Biochemist: The target is a TfoX N-terminal domain-containing protein from the Terrabacteria group: MISASEAFEDLAAAYGEEPGVARRRMFGRDGLSRDGRFFAFLDKRGLVLKLPPATRTALVDAGDATTAEAVSPSMRKTWAIVPYADDPQRWRALTAEAFEHARP

The starting binder is an antibody Fv: VH: EVQLVESGGGLVQPKGSLKLSCATSGFTFGDEYVHWVRQAPGKDLEWVARIENERNGYATYYAASVKDRITISRDDSQSMLYLEMNSLRSEDTAMYYCVREGLIGGVWVMDFWGQGTTLTVSS VL: EIQMTQTTSSLSASLGDRVTISCRASQDIFGGLNWYQQQPDGAVKLLIYYEDSLFSGVPSRFSGSGSGTDYSLTITNLEQEDIATYFCQQNMDEPLTFGGGTKLEIK

Predicted structure:
């Protein structure tokens, strides 16, 4: 069983191989951007992802994520905080969706 | 042991120029972001500039108070950080710290600081 | 830019005491706060990052707490080596900004 921090490190390493991905600070946190557009970063509460509206809404309605105003008010409508819940595969799947959503 | 050692401070005249250096050791310099932070006598710490790593294109960021007069740069092959300052003013008189920004616990943090070097701009 | 305020500029306490140093941000910084110790000779060390995380090698008698705009550094069992000035620093947004410092003296 790996920690949330280890799970995020695995994601960051994998996406670091993708052209145009940078690992940069976002609100002081460890974040990933695609061509200058942030799509993921780690917070104490979980993985914060910029997701397609339908995915974000479905997760929040199901109680599987919360809206990201707890990180910054400007993120309420487009970002979600996804708790780790000892499920790195879920984080991988949702990060892949956020990465594709961050297309140029 | 992580070390950052500043040098190149001294007394300069107004409108003069100076280049500060920071020699680093004990970590992989090329992976980290590095900053300059200064403290005028009796004043608060003031962030001056940051330069990111090669992967991030050596992106640079400057405080508004010093923009256009100051250039931050790095030489990864020699593990050196620099601050070139032009058109010096009395308010640039300060202790200048070289500071590493590393990623720990999921956050970027200015975690290791040098001992500082003093720049005095004569009145 | 985010202003950081430490209203107590100096503090005197006795060896073995418990002290709390306060820091206030001009807006919510969502736990993006670090604490630094500046020795009398000017040397600066990180103590606490990300609100309450203890930096490696820092004694456990140092702790951080807070949320929103209000944060605190607590030092228990004060020792002679704790004579220093303590700064908070917001890590949320650029320019990175520091509090004015609280100078701790031991009597």
């Amino acid at each position: 069983m790996i920690s949330a921090s280890e799970a995020f490190e695995d994601l960051a390493a994998a996406y670091g191989e993708e052209p145009g991905v940078a690992r940069r600070r976002m609100f002081g946190r460890d974040g990933l951007s695609r061509d200058g557009r942030f799509f993921a970063f780690l917070d104490k509460r979980g993985l914060v992802l910029k997701l397609p509206p339908a995915t974000r809404t479905a997760l929040v309605d199901a109680g599987d994520a919360t809206t990201a105003e707890a990180v910054s008010p400007s993120m309420r409508k487009t970002w979600a905080i996804v708790p780790y819940a000892d499920d790195p595969q879920r984080w991988r799947a949702l990060t892949a969706e956020a990465f594709e959503h961050a297309r140029p | 042991e992580v070390q950052l050692v500043e040098s190149g401070g001294g007394l300069v005249q107004p409108k003069g120029s100076l280049k500060l250096s920071c020699a680093t050791s004990g970590f992989t310099f090329g992976d980290e972001y590095v900053h300059w932070v200064r403290q005028a006598p009796g004043k608060d710490l003031e962030w001056v500039a940051r330069i990111e790593n090669e992967r991030n294109g050596y992106a640079t960021y400057y405080a508004a108070s010093v923009k256009d007069r100051i250039t931050i740069s790095r030489d990864d092959s020699q593990s050196m950080l620099y601050l070139e300052m032009n058109s010096l003013r009395s308010e640039d008189t300060a202790m200048y710290y070289c500071v590493r920004e590393g990623l720990i616990g999921g956050v970027w943090v200015m975690d290791f600081w040098g001992q500082g070097t003093t720049l005095t701009v004569s009145s | 830019e985010i202003q950081m305020t430490q209203t107590t500029s100096s503090l005197s306490a006795s060896l073995g005491d418990r002290v709390t140093i306060s820091c206030r941000a001009s807006q919510d910084i969502f736990g993006g706060l670090n604490w630094y110790q500046q020795q009398p000779d000017g040397a600066v060390k990180l103590l606490i990052y990300y609100e309450d995380s203890l930096f490696s090698g820092v004694p456990s008698r140092f702790s951080g707490s807070g949320s929103g705009t209000d944060y605190s550094l607590t030092i228990t069992n004060l020792e002679q080596e704790d004579i220093a000035t303590y700064f908070c620093q917001q890590n949320m947004d650029e320019p990175l900004t520091f509090g004015g410092g609280t100078k701790l003296e031991i009597k």

Where do they meet?

Structural biologist: Numbering sequentially along each chain, the antibody loops gather around target Arg23 to Asp30, an arginine-rich stretch of strand and loop, and reach target Lys44 and Val71. All structures and binding changes here are computed predictions, not measurements.

Biochemist: The starting design is our incumbent, the best so far. Heavy-chain Trp108 in CDR-H3 rests against target Arg25 and shares a backbone hydrogen bond with target Gly28. What happens to affinity with p.Trp108Gly?

Structural biologist: Predicted affinity holds about steady, so the incumbent stays. The backbone bond survives, and heavy-chain Leu103 now meets target Arg25, perhaps compensating for the missing ring.

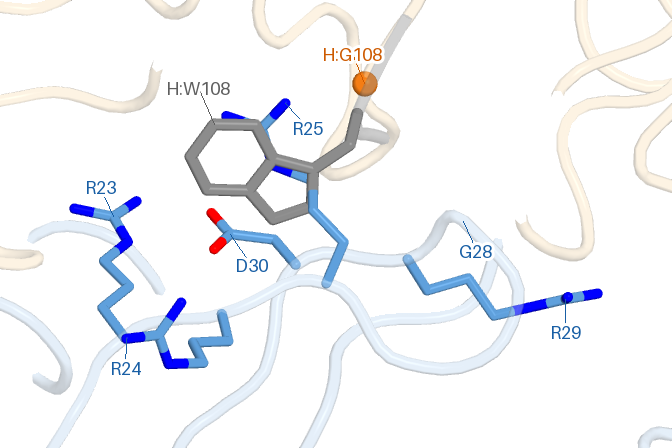
Heavy-chain p.Trp108Gly, with the old side chain gray, the new residue orange, and target residues including Arg25 and Gly28 blue. These views use one predicted model apiece and draw its polar contacts as dashes; the description keeps to bonds found in a majority of the models.

Biochemist: Light-chain Met92 in CDR-L3 lies against target Phe27. Is p.Met92Phe a gain, a loss or neutral?

Structural biologist: A predicted loss. The candidate cannot be placed reliably on the target, so contacts offer no explanation.

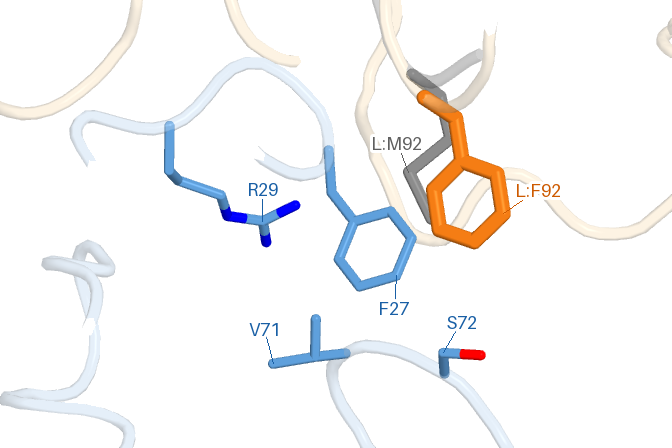
Light-chain p.Met92Phe with target Phe27, Arg29 and Val71.

Biochemist: Heavy-chain Gly106 in CDR-H3 bonds backbone to backbone with target Asp30. Light-chain Phe30 in CDR-L1 covers target Ala70 to Pro73, and its backbone bonds to target Arg29. Are heavy-chain p.Gly106Ala and light-chain p.Phe30Ile together beneficial, detrimental or neutral?

Structural biologist: Strongly beneficial in the prediction, making this the incumbent. Both residues keep their backbone bonds. Alanine adds packing against target Phe8 and Leu42, while isoleucine settles against target Arg29 and Val71. Better nonpolar fit is plausible, but neither mutation can take the credit alone.

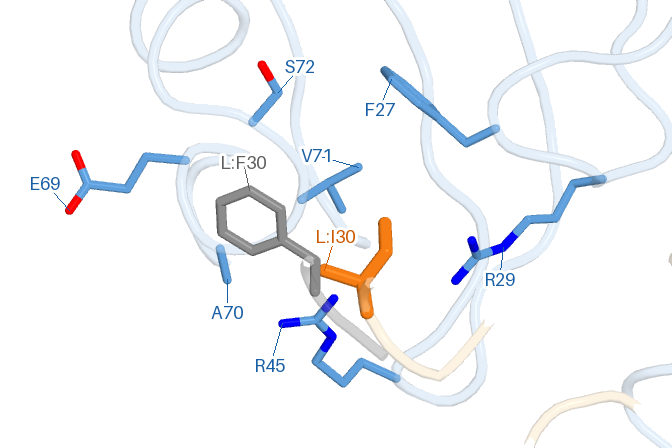
Light-chain p.Phe30Ile with target Phe27, Arg29 and Val71.

Biochemist: Heavy-chain Arg50 in CDR-H2 sits near another positive charge, target Arg25. How does p.Arg50Pro rank against the incumbent?

Structural biologist: Below it in predicted binding. Proline makes no lasting contact, and heavy-chain Ala106 loses target Phe8. Distorting the backbone may cost more than relieving the repulsion saves.

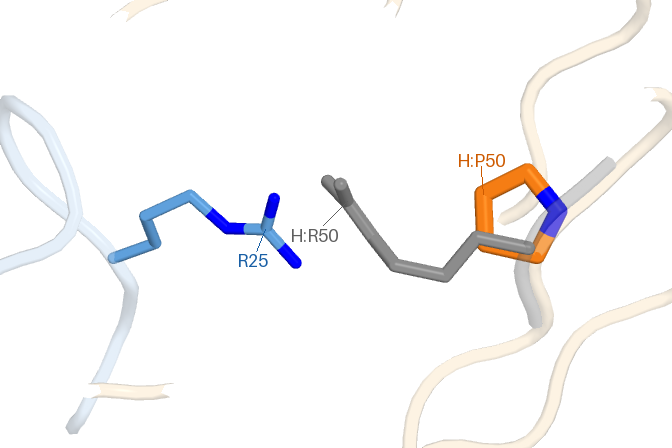
Heavy-chain p.Arg50Pro with target Arg25.

Biochemist: Heavy-chain Asn56 in CDR-H2 hydrogen-bonds to the target's Arg23 backbone and leans on its Arg24. Does p.Asn56Phe weaken or strengthen binding?

Structural biologist: It greatly weakens predicted binding. Phenylalanine still touches target Arg24, but its ring cannot supply the hydrogen bond, and heavy-chain Tyr33 also loses its bond to target Arg23. That stretch of backbone seems to need polar partners.

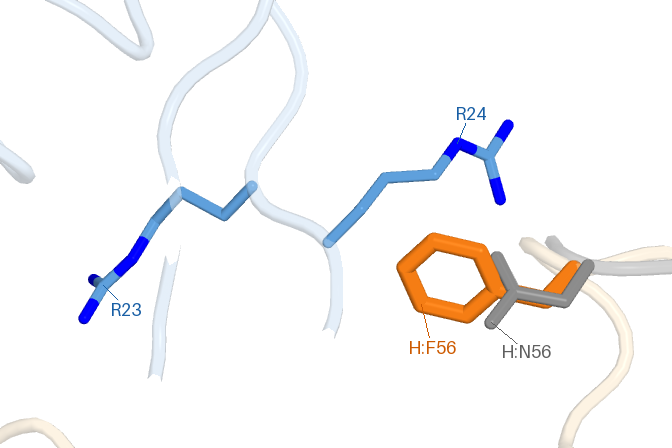
Heavy-chain p.Asn56Phe with target Arg23 and Arg24, the old binder overlaid on the new pose.

Biochemist: Heavy-chain Leu103 in CDR-H3 presses against target Asp30. What does p.Leu103Ser do to affinity?

Structural biologist: Computed affinity falls sharply. Serine hydrogen-bonds to that aspartate, but this apparently cannot replace leucine's nonpolar packing.

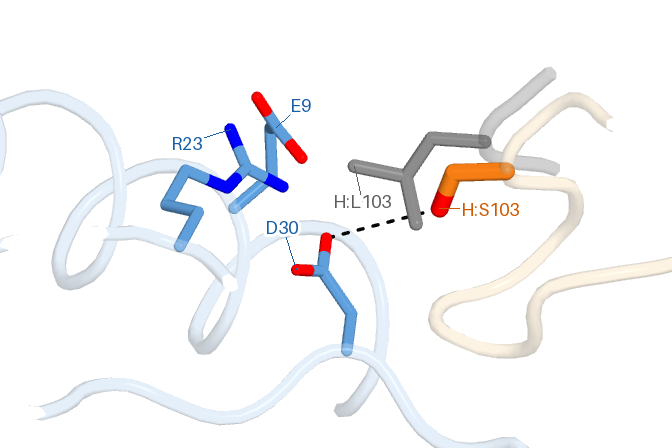
Heavy-chain p.Leu103Ser with target Glu9, Arg23 and Asp30.

Biochemist: Heavy-chain Trp108 still contacts target Arg25 and Gly28. Would you label p.Trp108Phe a gain, a loss or neutral?

Structural biologist: A predicted gain, and the new incumbent. Phenylalanine keeps the backbone bond to target Gly28 and nestles among target Arg24, Arg25, Arg29 and Asp30. The smaller ring probably fits better than tryptophan while offering surface that glycine lacks.

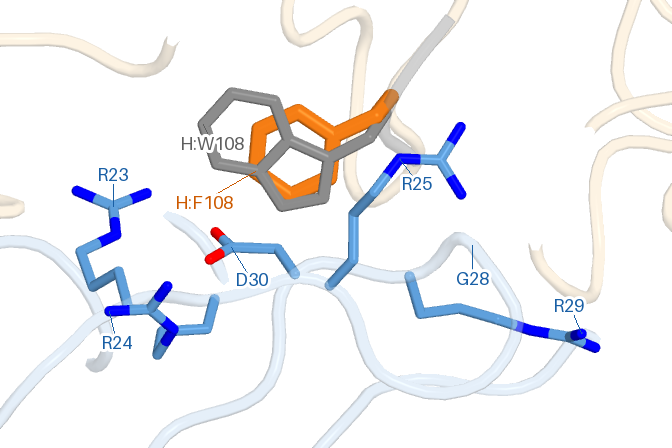
Heavy-chain p.Trp108Phe with target Arg24, Arg25, Gly28, Arg29 and Asp30.

Biochemist: Light-chain Tyr50 in CDR-L2 packs and hydrogen-bonds with target Arg29 and Lys44, while heavy-chain Leu103 touches target Asp30. Is light-chain p.Tyr50His with heavy-chain p.Leu103Val beneficial, detrimental or neutral?

Structural biologist: Severely detrimental, as modelled. The antibody docks differently, with histidine at target Asp35, Gly36 and Arg37 and the valine backbone bonded to target Ser74. Either mutation, or both, could have unsettled the original arrangement.

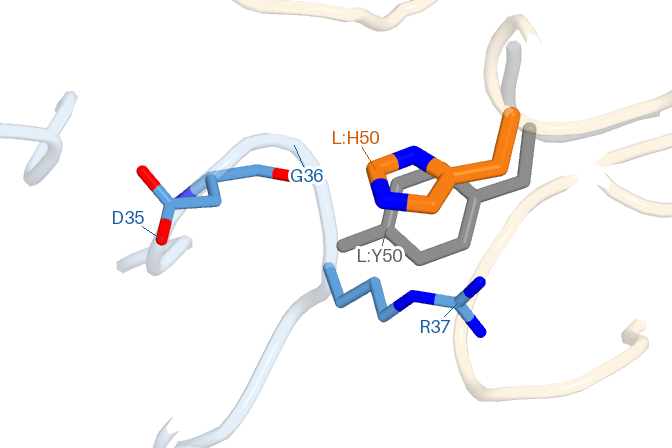
Light-chain p.Tyr50His with target Asp35, Gly36 and Arg37, the old binder overlaid on the new pose.

Biochemist: Back to light-chain Met92, against target Phe27. Where does p.Met92Ser rank?

Structural biologist: Below the incumbent in predicted binding. Serine only grazes target Arg25, Phe27 and Gly28. Since phenylalanine also fared worse, methionine's combination of reach and flexibility may be what suits this spot.

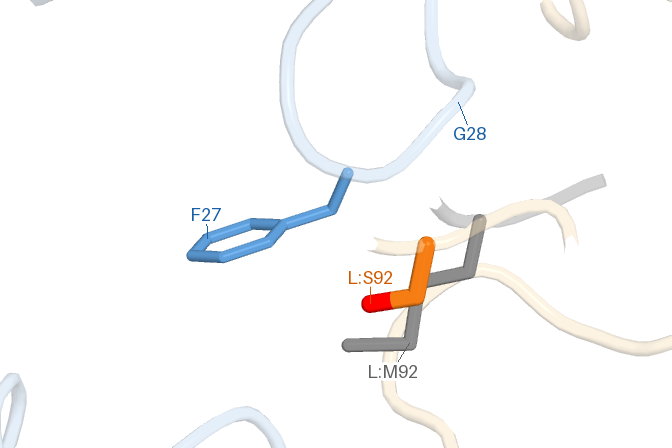
Light-chain p.Met92Ser with target Phe27 and Gly28.

Biochemist: Light-chain Ile30 now contacts target Phe27 and Arg29, and light-chain Tyr50 holds target Arg29 and Lys44. Does combining p.Ile30Leu and p.Tyr50Met weaken or strengthen binding?

Structural biologist: It weakens modelled binding. Neither new residue keeps a consistent hold on the target. Altered shape around target Arg29 may be responsible, though the mutations' effects cannot be separated.

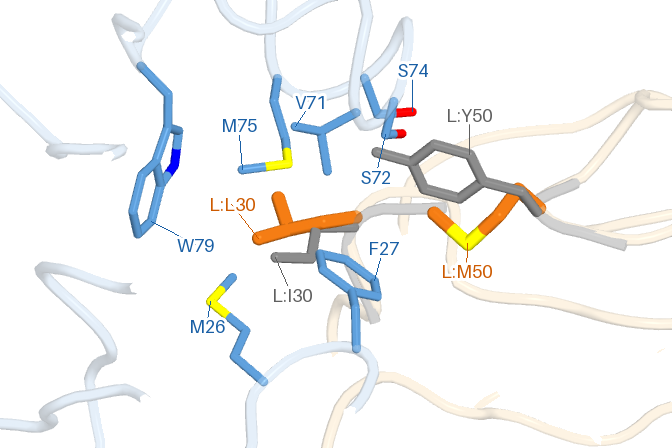
Light-chain p.Ile30Leu and p.Tyr50Met with target Phe27, Val71 and Trp79, the old binder overlaid on the new pose.

Biochemist: Heavy-chain Arg50 remains near target Arg25. What happens to affinity with p.Arg50Trp?

Structural biologist: Predicted affinity falls. Tryptophan lies against target Arg25, but light-chain Asn91 loses its backbone bond to that residue. As with proline, removing the like charge may disturb neighbouring interactions.

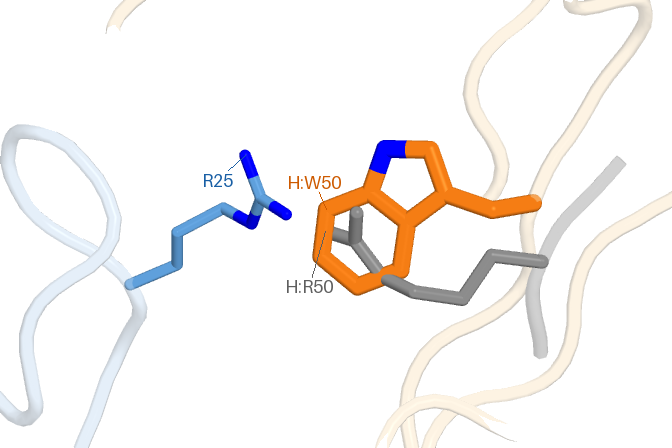
Heavy-chain p.Arg50Trp with target Arg25.

Biochemist: Heavy-chain Gly105 in CDR-H3 just brushes Ser5 in a target helix. Is p.Gly105Ser a gain, a loss or neutral?

Structural biologist: A computed gain, so this candidate becomes the incumbent. Serine's contact with target Ser5 remains faint, while light-chain Ile30 regains target Val71. The local contacts do not explain the improvement.

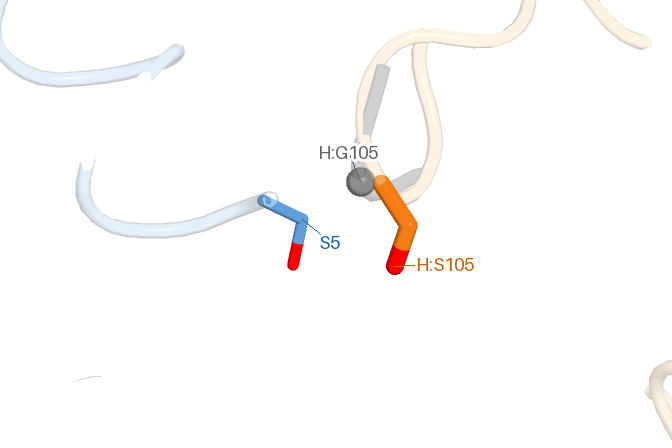
Heavy-chain p.Gly105Ser with target Ser5.

Biochemist: Light-chain Asp52 in CDR-L2 forms a salt bridge with target Lys44, and light-chain Leu96 in CDR-L3 abuts target Arg25. Is p.Asp52Glu plus p.Leu96Ile beneficial, detrimental or neutral?

Structural biologist: Highly detrimental to predicted binding. Both interactions dwindle to glancing contact. Charge and hydrophobicity are conserved, so side-chain length or branching probably matters, though the pair leaves open which.

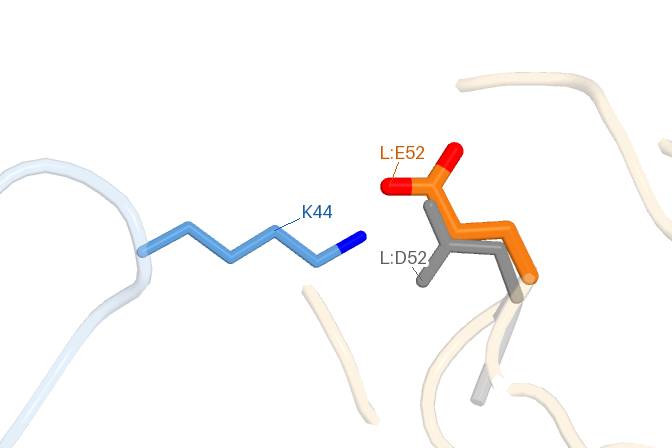
Light-chain p.Asp52Glu with target Lys44.

Biochemist: Heavy-chain Leu103 still rests on target Asp30. How does p.Leu103Tyr rank?

Structural biologist: Far below the incumbent, by prediction. Tyrosine keeps that packing and hydrogen-bonds to target Glu9 and Asp30, but other binder residues lose contacts with target Gly16, Arg24 and Arg29. Taken with serine, this suggests that leucine's size and nonpolar shape matter more than added hydrogen bonds.

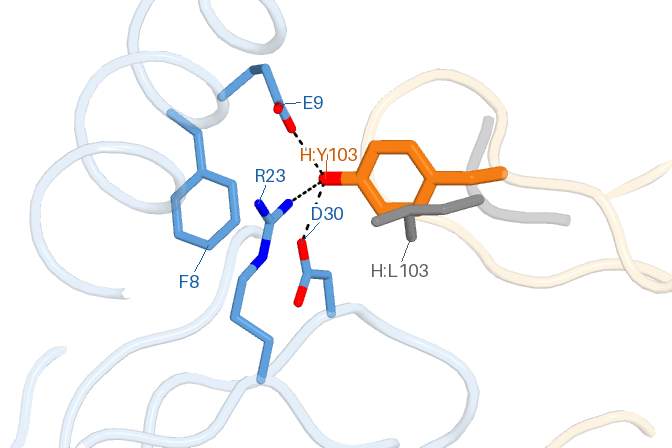
Heavy-chain p.Leu103Tyr with target Phe8, Glu9, Arg23 and Asp30.

Biochemist: Light-chain Tyr50 spans target Arg29 and Lys44. Does p.Tyr50Leu alone weaken or strengthen binding?

Structural biologist: Neither; predicted binding is about steady, and the incumbent stays. Leucine gives up target Arg29 but retains packing and a backbone hydrogen bond with target Lys44, which may be enough here.

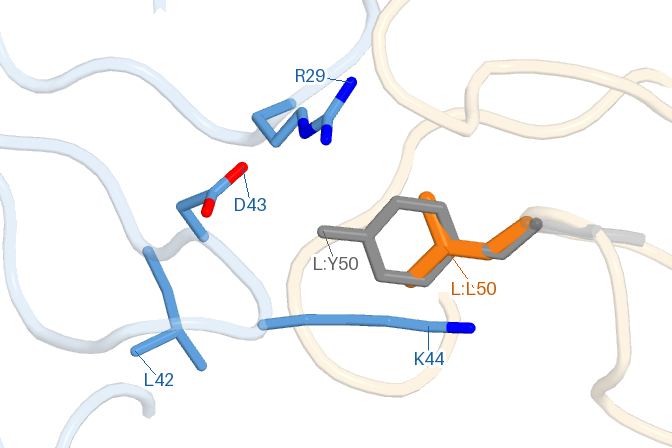
Light-chain p.Tyr50Leu with target Arg29 and Lys44.

Biochemist: Heavy-chain Arg55 in CDR-H2 hydrogen-bonds to the target backbone at Gly16 and Val21, and light-chain Asn91 in CDR-L3 bonds to target Arg25. How does affinity respond to heavy-chain p.Arg55Lys with light-chain p.Asn91Asp?

Structural biologist: It is predicted to fall steeply. Aspartate gains a salt bridge with target Arg25 and a backbone bond with target Gly28, while lysine keeps target Gly16 but loses Val21. Arginine's broader hydrogen-bonding group may be missed, but either mutation could be responsible.

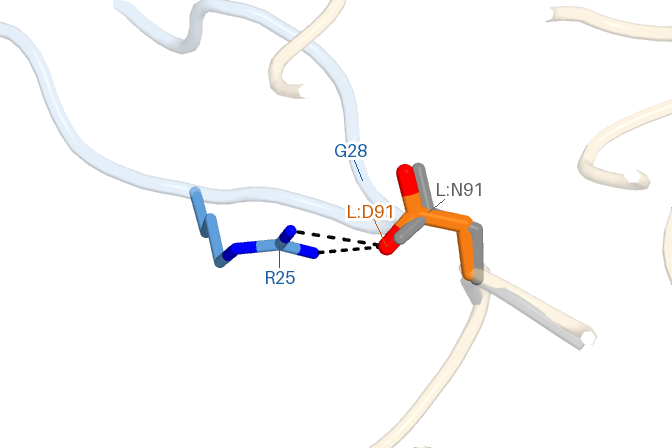
Light-chain p.Asn91Asp with target Arg25 and Gly28.

Biochemist: Heavy-chain Glu52 in CDR-H2 forms a salt bridge with target Arg24, and light-chain Ile30 touches target Phe27, Arg29 and Val71. Is heavy-chain p.Glu52Ala with light-chain p.Ile30Gln a gain, a loss or neutral?

Structural biologist: A large predicted loss, with no dependable structure of the complex. Removing a charge partner and making a nonpolar contact polar could each hurt, but that is inference from chemistry alone.

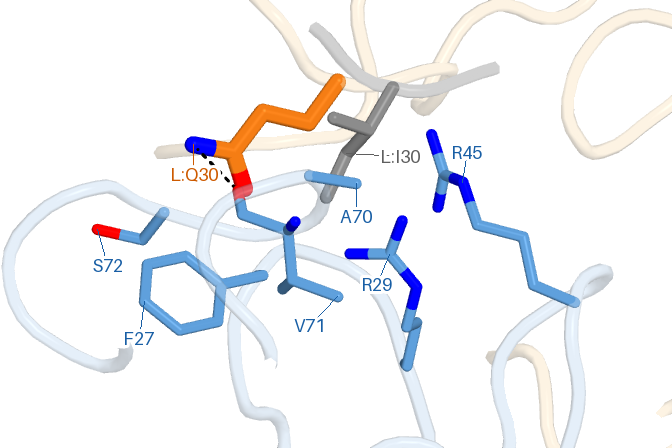
Light-chain p.Ile30Gln with target Phe27, Arg29 and Val71.

Biochemist: Light-chain Glu51 in CDR-L2 makes a salt bridge with target Lys44. Is p.Glu51Ala beneficial, detrimental or neutral?

Structural biologist: About neutral in the prediction, so the incumbent stands. Alanine has no persistent target contact. Neighbouring light-chain Asp52 may be a sufficient partner for that lysine.

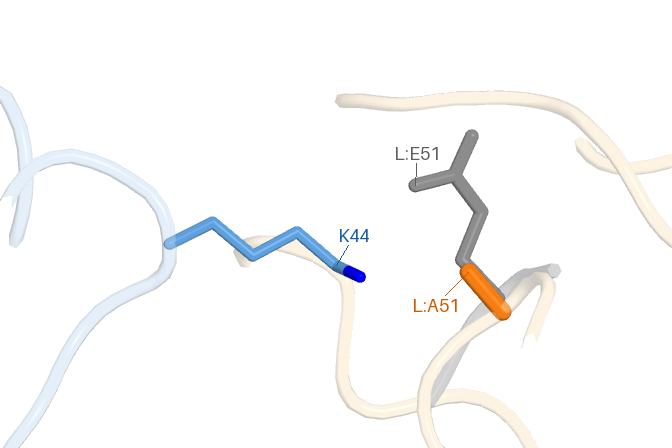
Light-chain p.Glu51Ala with target Lys44.

Biochemist: Which design is best overall?

Structural biologist: The one carrying heavy-chain p.Gly105Ser, p.Gly106Ala and p.Trp108Phe with light-chain p.Phe30Ile. Its predicted binding is far better than the starting design's, and its interface is modelled with confidence.

Its sequence is: VH: EVQLVESGGGLVQPKGSLKLSCATSGFTFGDEYVHWVRQAPGKDLEWVARIENERNGYATYYAASVKDRITISRDDSQSMLYLEMNSLRSEDTAMYYCVREGLISAVFVMDFWGQGTTLTVSS VL: EIQMTQTTSSLSASLGDRVTISCRASQDIIGGLNWYQQQPDGAVKLLIYYEDSLFSGVPSRFSGSGSGTDYSLTITNLEQEDIATYFCQQNMDEPLTFGGGTKLEIK

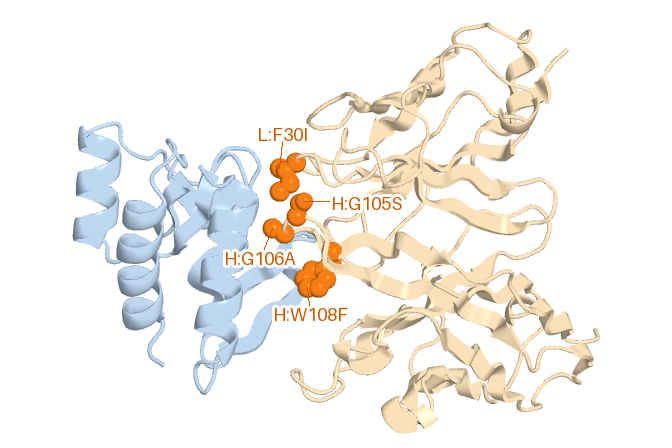
The whole final complex, with the target pale blue, the binder pale orange, and side chains that differ from the start as orange spheres.

Biochemist: What does this target want from a binder?

Structural biologist: The predictions favor closely fitted packing around its arginine-rich stretch. In heavy-chain CDR-H3, that means Leu103 against target Asp30, Phe108 among the target arginines, and Ser105 for reasons that remain unclear. Small heavy-chain Ala106, against target Phe8 and Leu42, is favored jointly with branched light-chain Ile30. Flexible light-chain Met92 suits target Phe27.

Around that packing, they favor keeping the polar partners: heavy-chain Tyr33, Arg55 and Asn56 for the target backbone, heavy-chain Glu52 for target Arg24, heavy-chain Glu101 and light-chain Asn91 for target Arg25, and light-chain Asp52 for target Lys44. Of these, only heavy-chain Asn56 is tested alone. The light chain tolerates leucine at position 50 or alanine at 51.

They disfavor serine or tyrosine at heavy-chain 103, phenylalanine at heavy-chain 56 or light-chain 92, and replacing heavy-chain Arg50 merely because it faces a like charge. On this surface, a new hydrogen bond or salt bridge does not by itself mean better predicted binding.